Researcher: The target is an acyl carrier protein from Streptomycetaceae, and the binder is an antibody Fv.

Target: MTDTDHEALIRLVCQVVRLMAPQQPRAVRPADRLVGDLGFHSLALVEMSFTLEGLFSLDEMAMEDARRIVRVQDIADLVREAIEEGAGQMPSDDDLSDLAERYGTVWEPVS

Starting design: VH: EVQLVESGGGLVQPKGSLKLSCAASGFRFRFYGMNWVRQAPGKGLEWVARIWMGPPGPVTYYADSVKDRFTISRDDSQSMLYLQMNNLKTEDTAMYYCVRMLFDYWGQGTSVTVSS VL: DIQMTQSPASLSASVGETVTITCRASGNIGKFLAWFQQKQGKSPQLLVYNDPFPIDGVPSRFSGSGSGTQYSLKINSLQPEDFGSYYCQHIKINPTTFGGGTKLEIK

The predicted pose of the binder on its target:
Amino acid sequence: MTDTDHEALIRLVCQVVRLMAPQQPRAVRPADRLVGDLGFHSLALVEMSFTLEGLFSLDEMAMEDARRIVRVQDIADLVREAIEEGAGQMPSDDDLSDLAERYGTVWEPVS
Amino acid sequence: EVQLVESGGGLVQPKGSLKLSCAASGFRFRFYGMNWVRQAPGKGLEWVARIWMGPPGPVTYYADSVKDRFTISRDDSQSMLYLQMNNLKTEDTAMYYCVRMLFDYWGQGTSVTVSS
Amino acid sequence: DIQMTQSPASLSASVGETVTITCRASGNIGKFLAWFQQKQGKSPQLLVYNDPFPIDGVPSRFSGSGSGTQYSLKINSLQPEDFGSYYCQHIKINPTTFGGGTKLEIK
């Protein structure tokens, strides 16, 4: 994966996490902590894990991998590794539009 | 208001088949994973199957006790969840509950009795 | 597969008492645990996840705690409507499993 593709993945993950964050933040950064900065409680974390697995076509996320996930960047790293190993793929624009609609909004691609 | 209404239960003989339905309303069904959970008379709760939304298509999971005999499916255009139960055993006798994604909403259940 | 060992199997208590129900997981479940109440003849209802965030319609006297393999549901100042059966469940790992249940009865 090129550096440009990796940066695009990080931005995508930040946008997806923003949709799911309980506190509805204006922006999400790679360094933001899921629990401490974004307010993800247990329900929101479980919902996010299933959503990410579906969105990126990942195998069921191992509990050990979930424990290492503290920041948004950690999600991007997990997804990158899965895609590089052929065990995941980038979502389509239709997939992202469906996700946004689930949260009552319209998907706004990063230009 | 979220509502889940199960139907299709009844009396069936061992090795028979039955298809359960769950009508969902009050939420945007196509965006939620769903579960079936059962409870044998006088016993505890047992998770049966899960169907999760995901590209390129839905992902399904089953308890070992029902794997290869039961099939969970959904029709998002009609907001319906299904459980096809084949090769039924007396051990499958239970109340079957339709349950939303993270177990936050439960239907009232439909009763299945597998008996000679 | 993760097994949930719930204790006690039954419990007698009086209105106004505080009770604790426990669940032990056979492996680490990452705090992804839920507690349910089932009144006789009714469907189970979600009470709490294992976190401090309240669930709409559930009284604050119900609280979950724990980490790793050990989890507890605490019910402060029991009310008449609290008697019934209680179940824990680990909710992320497939297959998801429930504890054996605890029947809470009026003393």

How does this design sit?

Modeller: Every structure and binding outcome here comes from computation, not experiment. Numbering is sequential along each chain; binder residues are marked VH or VL, and unmarked ones belong to the target.

The Fv covers a hydrophobic helical patch, with VL Phe32 and VL Ile91 against Val46, and VH Trp52 and VH Leu102 against Phe50. Around it, VH Arg30 forms salt bridges with Asp98 and Glu101, VL Lys92 pairs with Glu53, and VL Asp51 hydrogen-bonds to Ser42.

Researcher: What does VH Arg28Lys/Arg30Leu/Leu102Met with VL Ile29Thr do?

Modeller: Originally, VH Arg28 grazes Glu101, VH Arg30 holds its salt bridges, VH Leu102 meets Glu47 and Phe50, and VL Ile29 brushes Met63. The mutant ranks lower and has no reliable pose. Lost charge pairing may contribute, but no substitution can be singled out.

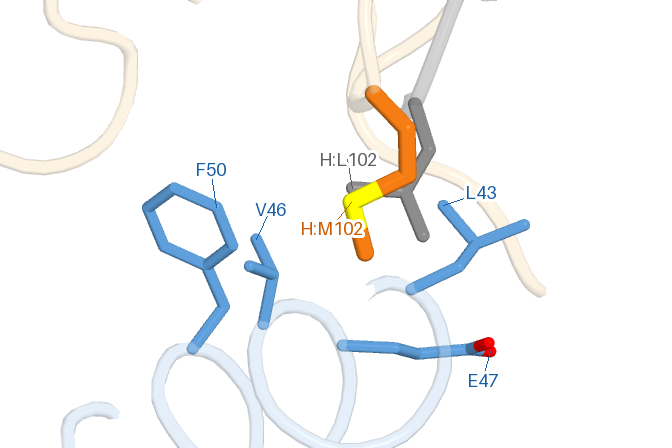
VH Leu102Met, with the old side chain gray, the new one orange, and target Leu43, Val46, Glu47 and Phe50 blue. Each close-up shows one of several predicted models, with close polar atoms joined by dashes; some don't hold up in repeat predictions, and the text doesn't count them.

Researcher: And VH Trp52Phe with VL Asn94His?

Modeller: The tryptophan rests on Phe50, and the asparagine hydrogen-bonds to Glu60. The predicted effect is negative. The mutant's placement is too uncertain for contacts to explain why.

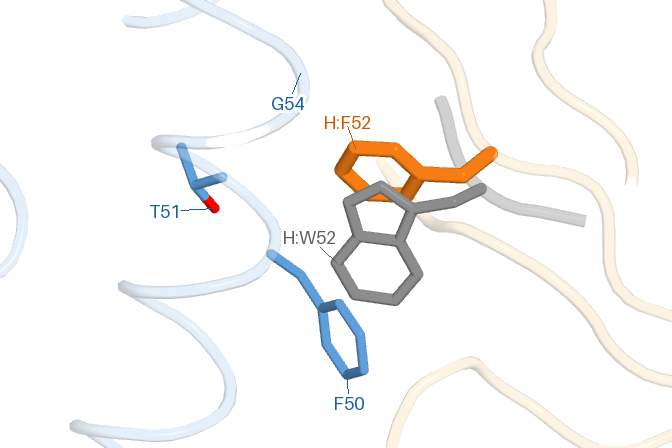
VH Trp52Phe beside target Phe50, Thr51 and Gly54.

Researcher: What about VH Phe31Ala/Pro55Ser with VL Pro52Asp/Asn94Ser?

Modeller: VH Phe31 lies against Asp98, Glu101 and Arg102, and the VH Pro55 backbone bonds to Ser57. VL Pro52 has no stable partner, while VL Asn94 bonds to Glu60. The modelled interface improves greatly, making this the baseline.

VH Ser55 now hydrogen-bonds to Asp95, and VL Asp52 to Ser42. VH Ala31 keeps the backbone bond to Arg102, and VL Ser94 keeps the Glu60 bonds. Replacing prolines with hydrogen-bonding residues plausibly suits these polar edges, though the gain belongs to the whole set.

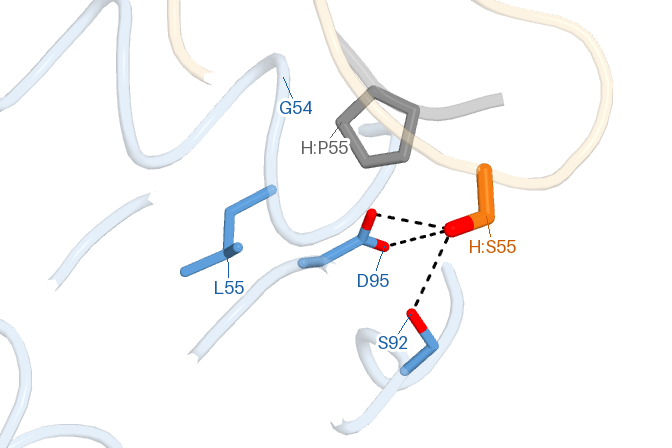
VH Pro55Ser near target Gly54, Ser92 and Asp95.

Researcher: How does VH Trp52Tyr/Leu102Asp fare?

Modeller: The tryptophan covers Phe50 and Gly54; the leucine touches Val46, Glu47 and Phe50. The mutant is far inferior by the score, with no dependable pose. A carboxylate probably sits badly between hydrophobic side chains and acidic Glu47.

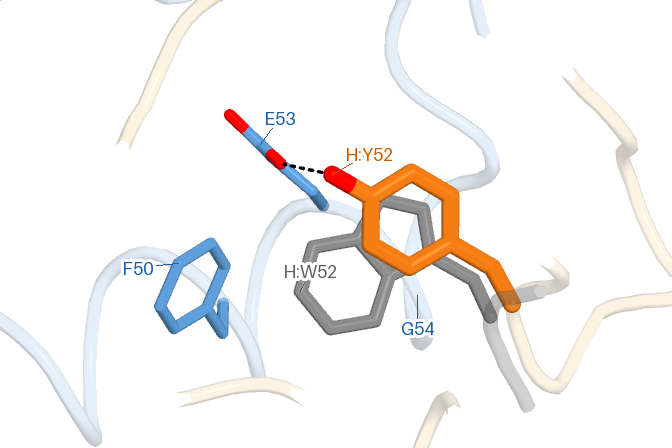
VH Trp52Tyr with target Phe50, Glu53 and Gly54.

Researcher: And VH Ala31Ser/Tyr32Pro with VL Ile93Ser/Ser94Met?

Modeller: The VH pair contacts Asp98 and Arg102, and the VL pair Glu60 and Met63. This set is expected to hurt badly, and its new contacts are unresolved. Proline might distort the backbone that bonds to Arg102.

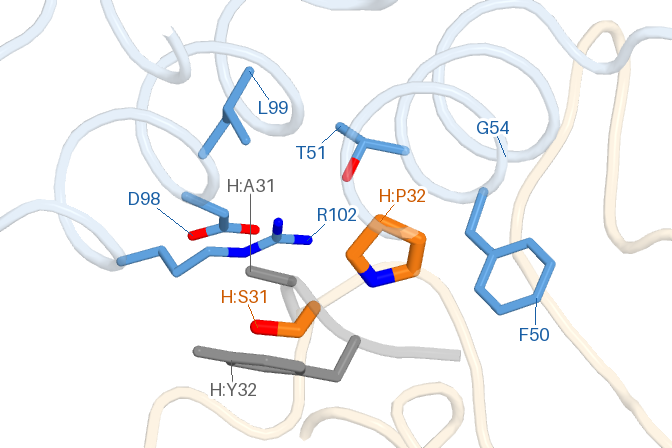
VH Ala31Ser/Tyr32Pro overlaid on the baseline pose, near target Phe50, Asp98 and Arg102.

Researcher: What does VL Ile91Arg do alone?

Modeller: The isoleucine sits against Val46. The mutant ranks far lower. Arginine only skims Val46 and Phe50, and the hydrogen bonds from VH Ser55 to Asp95 and VL Lys92 to Ser49 disappear. A long, charged side chain seems ill suited to this nonpolar centre.

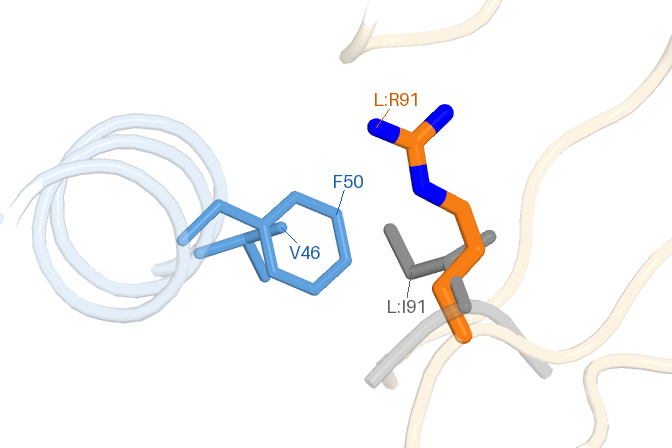
VL Ile91Arg beside target Val46 and Phe50.

Researcher: And VH Tyr32Gln?

Modeller: The tyrosine lies against Arg102. The modelled interface deteriorates. Glutamine hardly reaches that arginine, and VH packing on Asp98, Gly54 and Thr51 is lost. The ring probably offers a broad surface that a flexible amide cannot replace.

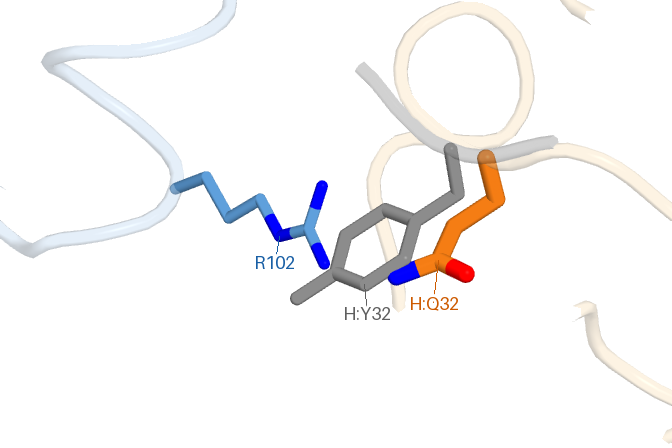
VH Tyr32Gln beside target Arg102.

Researcher: What about VL Tyr49Lys?

Modeller: This framework tyrosine contacts Leu43. The predicted effect is strongly negative. Lysine still reaches Leu43, but VH Arg30 loses its Asp98 salt bridge and VL Phe32 leaves Met63. An aromatic ring likely covers the leucine better and helps seat the whole Fv.

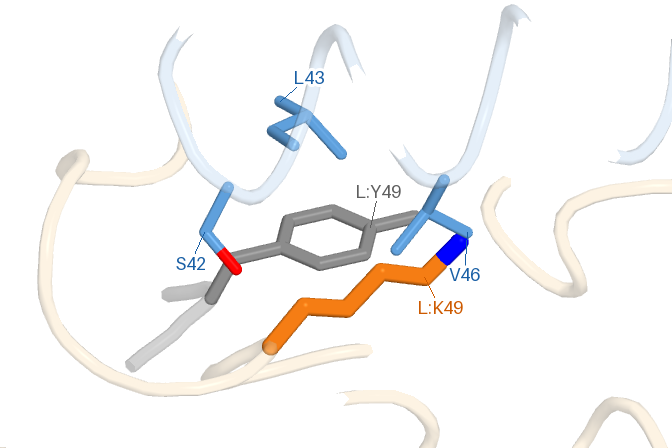
VL Tyr49Lys with target Ser42, Leu43 and Val46.

Researcher: How about VH Arg50Ile with VL Phe53His?

Modeller: The arginine grazes Phe50, while the phenylalanine rests on His41 and Leu43. The mutant is much inferior by the score. VL His53 keeps those contacts and adds a hydrogen bond to His41, but VH Ile50 has no lasting contact, and VL Lys92 loses Ser49. The extra bond apparently cannot offset changes elsewhere; which substitution is responsible is unclear.

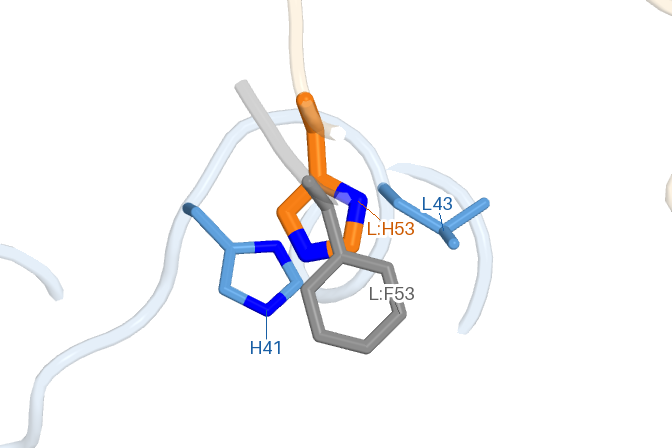
VL Phe53His beside target His41 and Leu43.

Researcher: And VH Ala31Pro with VL Phe32Arg/Tyr49Lys/Ser94Ile?

Modeller: The alanine meets Asp98 and Arg102, the phenylalanine Val46 and Met63, the tyrosine Leu43, and the serine Glu60. The mutant ranks far lower and cannot be placed reliably. VL Tyr49Lys is already unfavorable alone, and another charge on the hydrophobic patch may compound it.

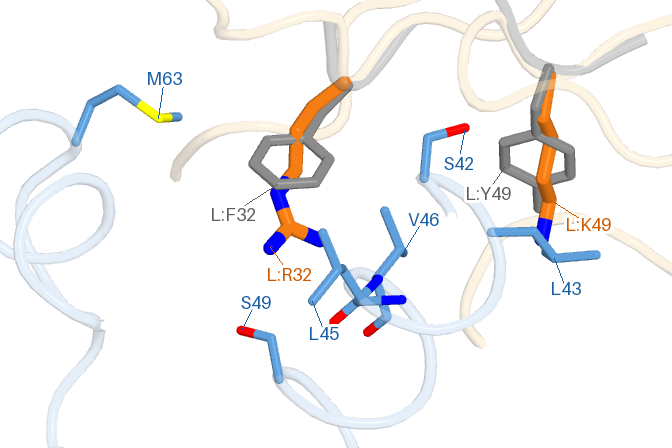
VL Phe32Arg/Tyr49Lys overlaid on the baseline pose, near target Leu43, Val46 and Met63.

Researcher: What follows from VH Arg50Ser/Val59Ala with VL Phe53Tyr/Lys92Arg?

Modeller: VH Arg50 brushes Phe50, VH Val59 touches Ser57, and VL Phe53 covers His41 and Leu43. VL Lys92 bonds to Ser49 and Glu53. The modelled interface deteriorates sharply. Both shortened VH residues disengage, VL Tyr53 keeps the ring contacts, and VL Arg92 pairs with Glu64 instead. Withdrawing from the central helix may be part of the cost.

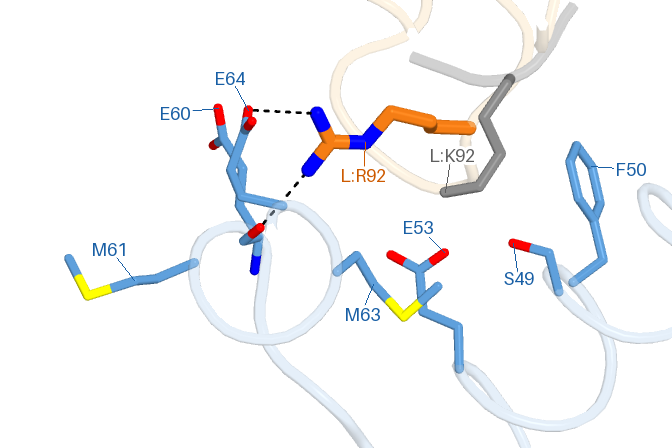
VL Lys92Arg among target Ser49, Glu53, Met63 and Glu64.

Researcher: And VH Arg28Lys/Arg50Ser?

Modeller: In the baseline, VH Arg28 forms a salt bridge with Glu101, and VH Arg50 just reaches Phe50. The pair is expected to hurt greatly, and no trustworthy pose explains it. Each mutant replacing VH Arg50 ranks far lower, hinting at a structural role, but each carries other substitutions too.

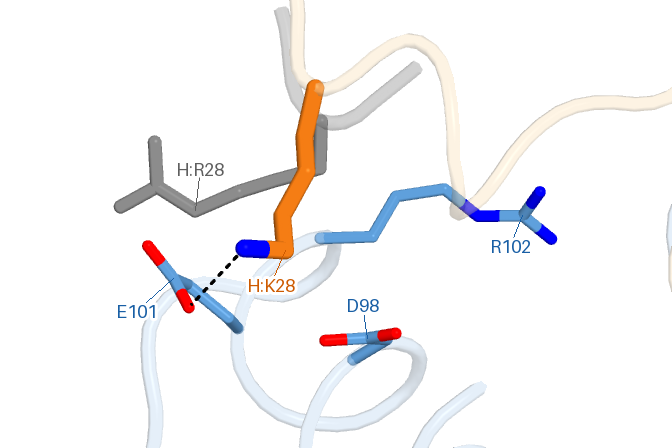
VH Arg28Lys near target Asp98, Glu101 and Arg102.

Researcher: What about VL Lys31Ile?

Modeller: The lysine only brushes Ser42. The mutant is superior by the score and becomes the baseline. Isoleucine settles against Leu45 and Val46, and neighbouring VL Phe32 gains Ser49 and Phe50, although VL Ile91 leaves Val46. A branched hydrocarbon probably extends coverage of the hydrophobic patch where lysine offers little.

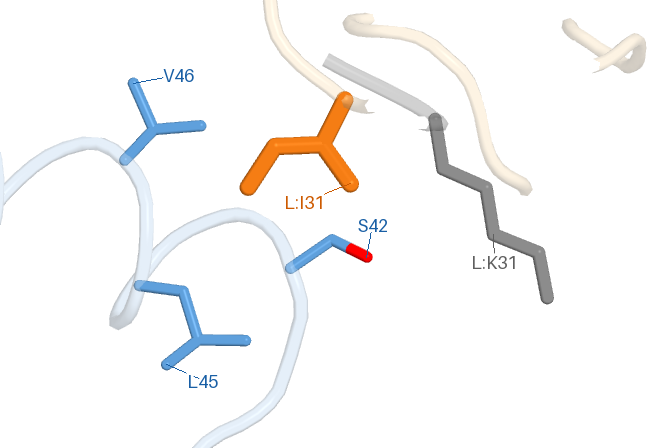
VL Lys31Ile with target Ser42, Leu45 and Val46.

Researcher: How does VH Tyr32Leu with VL Asp51Glu/Ile91Arg/Ile93Tyr fare?

Modeller: VH Tyr32 bonds to Arg102 and VL Asp51 to Ser42, while VL Ile91 touches Phe50 and VL Ile93 touches Glu60. The predicted effect is strongly negative, and the pose is uncertain. Removing the VH Tyr32 ring and introducing VL Arg91 are plausible causes, given the single mutants at those positions.

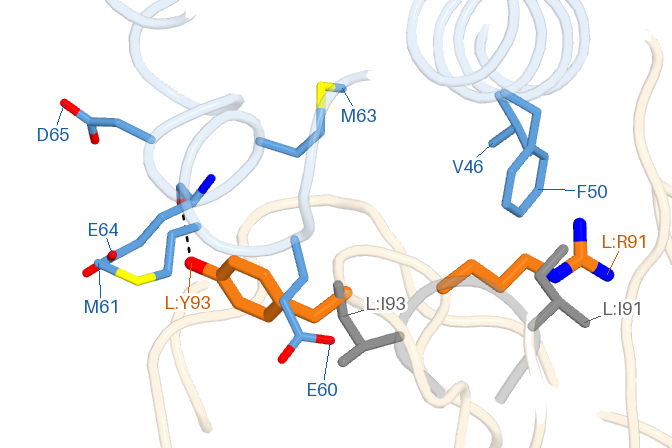
VL Ile91Arg/Ile93Tyr near target Val46, Phe50, Glu60 and Met63.

Researcher: And VH Arg30His/Ser55Arg/Met101Phe with VL Phe53Gln?

Modeller: The arginine pairs with Asp98, the serine bonds to Asp95, the methionine meets Phe50, and the phenylalanine covers His41 and Leu43. The mutant ranks lower. VH Arg55 gains salt bridges to Asp95 and Asp98, VH His30 hydrogen-bonds to Asp98, and VH Phe101 retains Phe50. However, VL Gln53 misses Leu43 and VL Phe32 leaves Phe50, so lost hydrophobic packing may outweigh the new charge pairs.

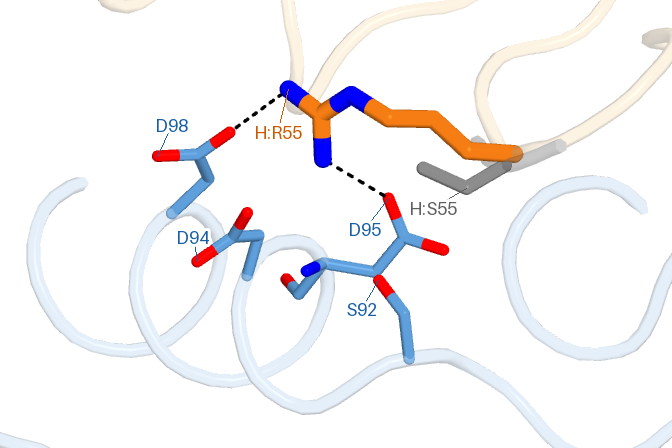
VH Ser55Arg near target Ser92, Asp95 and Asp98.

Researcher: What does VL Ile29Val/Ile91Val do?

Modeller: VL Ile29 has no persistent target contact, and VL Ile91 rests on Phe50. The predicted effect is positive, so both substitutions enter the baseline. VL Val29 stays out of contact and VL Val91 keeps Phe50. Elsewhere, VH Trp52 gains a hydrogen bond to Glu53, VL Tyr49 reaches Val46, and VL Asp51 bonds to the Ser42 backbone. Slightly smaller hydrophobic residues may let the Fv settle more closely.

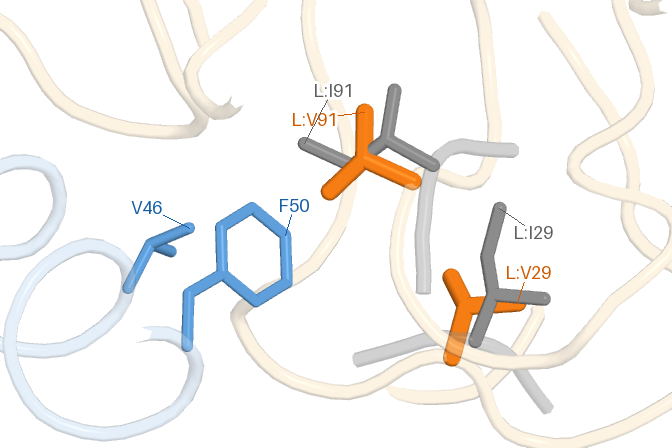
VL Ile29Val/Ile91Val with target Val46 and Phe50.

Researcher: And VH Trp52Leu/Met53Asp with VL Ile55Leu/Ile93Arg?

Modeller: VH Trp52 spans Phe50, Glu53 and Gly54, and VH Met53 meets Thr51 and Gly54. VL Ile55 grazes Leu43, while VL Ile93 touches Glu60 and Met61. The modelled interface deteriorates. VH Leu52 keeps only Glu53, VH Asp53 scarcely reaches Gly54, VL Leu55 still grazes Leu43, and VL Arg93 pairs with Glu64. Reduced coverage around Phe50 is a likely cause.

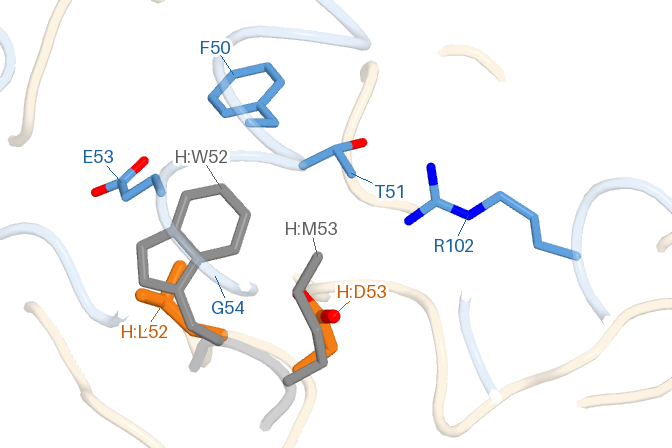
VH Trp52Leu/Met53Asp near target Phe50, Thr51, Glu53 and Gly54.

Researcher: What about VL Lys92Ile/Ser94Lys?

Modeller: The lysine bonds to Ser49, pairs with Glu53 and touches Phe50 and Met63; the serine bonds to Glu60. The mutant ranks about level, so the baseline stays. VL Ile92 lies against Ser49 and Phe50, while VL Lys94 touches Glu60 and takes over the Glu53 salt bridge. That handover may explain the balance.

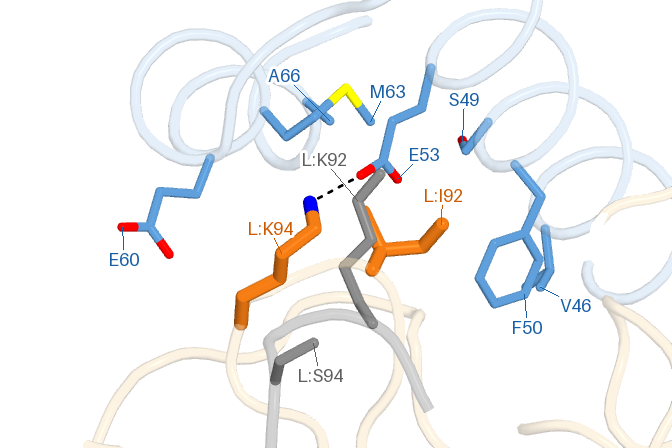
VL Lys92Ile/Ser94Lys among target Ser49, Phe50, Glu53 and Glu60.

Researcher: Which design ranks highest overall?

Modeller: The one carrying VH Phe31Ala/Pro55Ser and VL Ile29Val/Lys31Ile/Pro52Asp/Ile91Val/Asn94Ser. It ranks far above the start, and its interface is confidently predicted.

Sequence: VH: EVQLVESGGGLVQPKGSLKLSCAASGFRFRAYGMNWVRQAPGKGLEWVARIWMGSPGPVTYYADSVKDRFTISRDDSQSMLYLQMNNLKTEDTAMYYCVRMLFDYWGQGTSVTVSS VL: DIQMTQSPASLSASVGETVTITCRASGNVGIFLAWFQQKQGKSPQLLVYNDDFPIDGVPSRFSGSGSGTQYSLKINSLQPEDFGSYYCQHVKISPTTFGGGTKLEIK

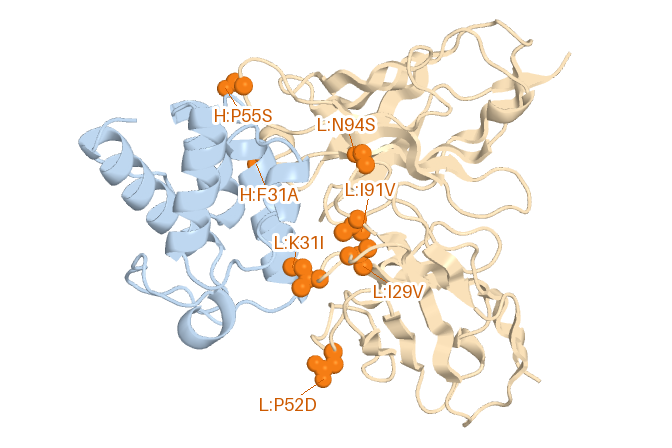
The whole final complex, with the target pale blue, the binder pale orange, and side chains that differ from the start as orange spheres.

Researcher: What does this target want from a binder?

Modeller: The predictions favor a hydrophobic cover over Leu43, Leu45, Val46 and Phe50. Aliphatic side chains supply it at VL Ile31, VL Val91 and VH Leu102, alongside aromatics at VL Phe32, VL Tyr49, VL Phe53 and VH Trp52. Another ring, VH Tyr32, suits Arg102.

At the rim, they favor hydrogen-bonding partners: VH Ser55 for Asp95, VL Asp51 for Ser42 and VL Ser94 for Glu60. Positive charges complement the acids, with VH Arg28 facing Asp98 and Glu101, and a lysine reaching Glu53 from VL position 92 or 94.

They argue against putting charge into the hydrophobic centre, removing its aromatic cover, or trading central packing for peripheral salt bridges. The evidence is clearest at VL positions 31, 49 and 91 and VH position 32, where single substitutions isolate the effect; the other preferences rest on combined mutants and modelled contacts.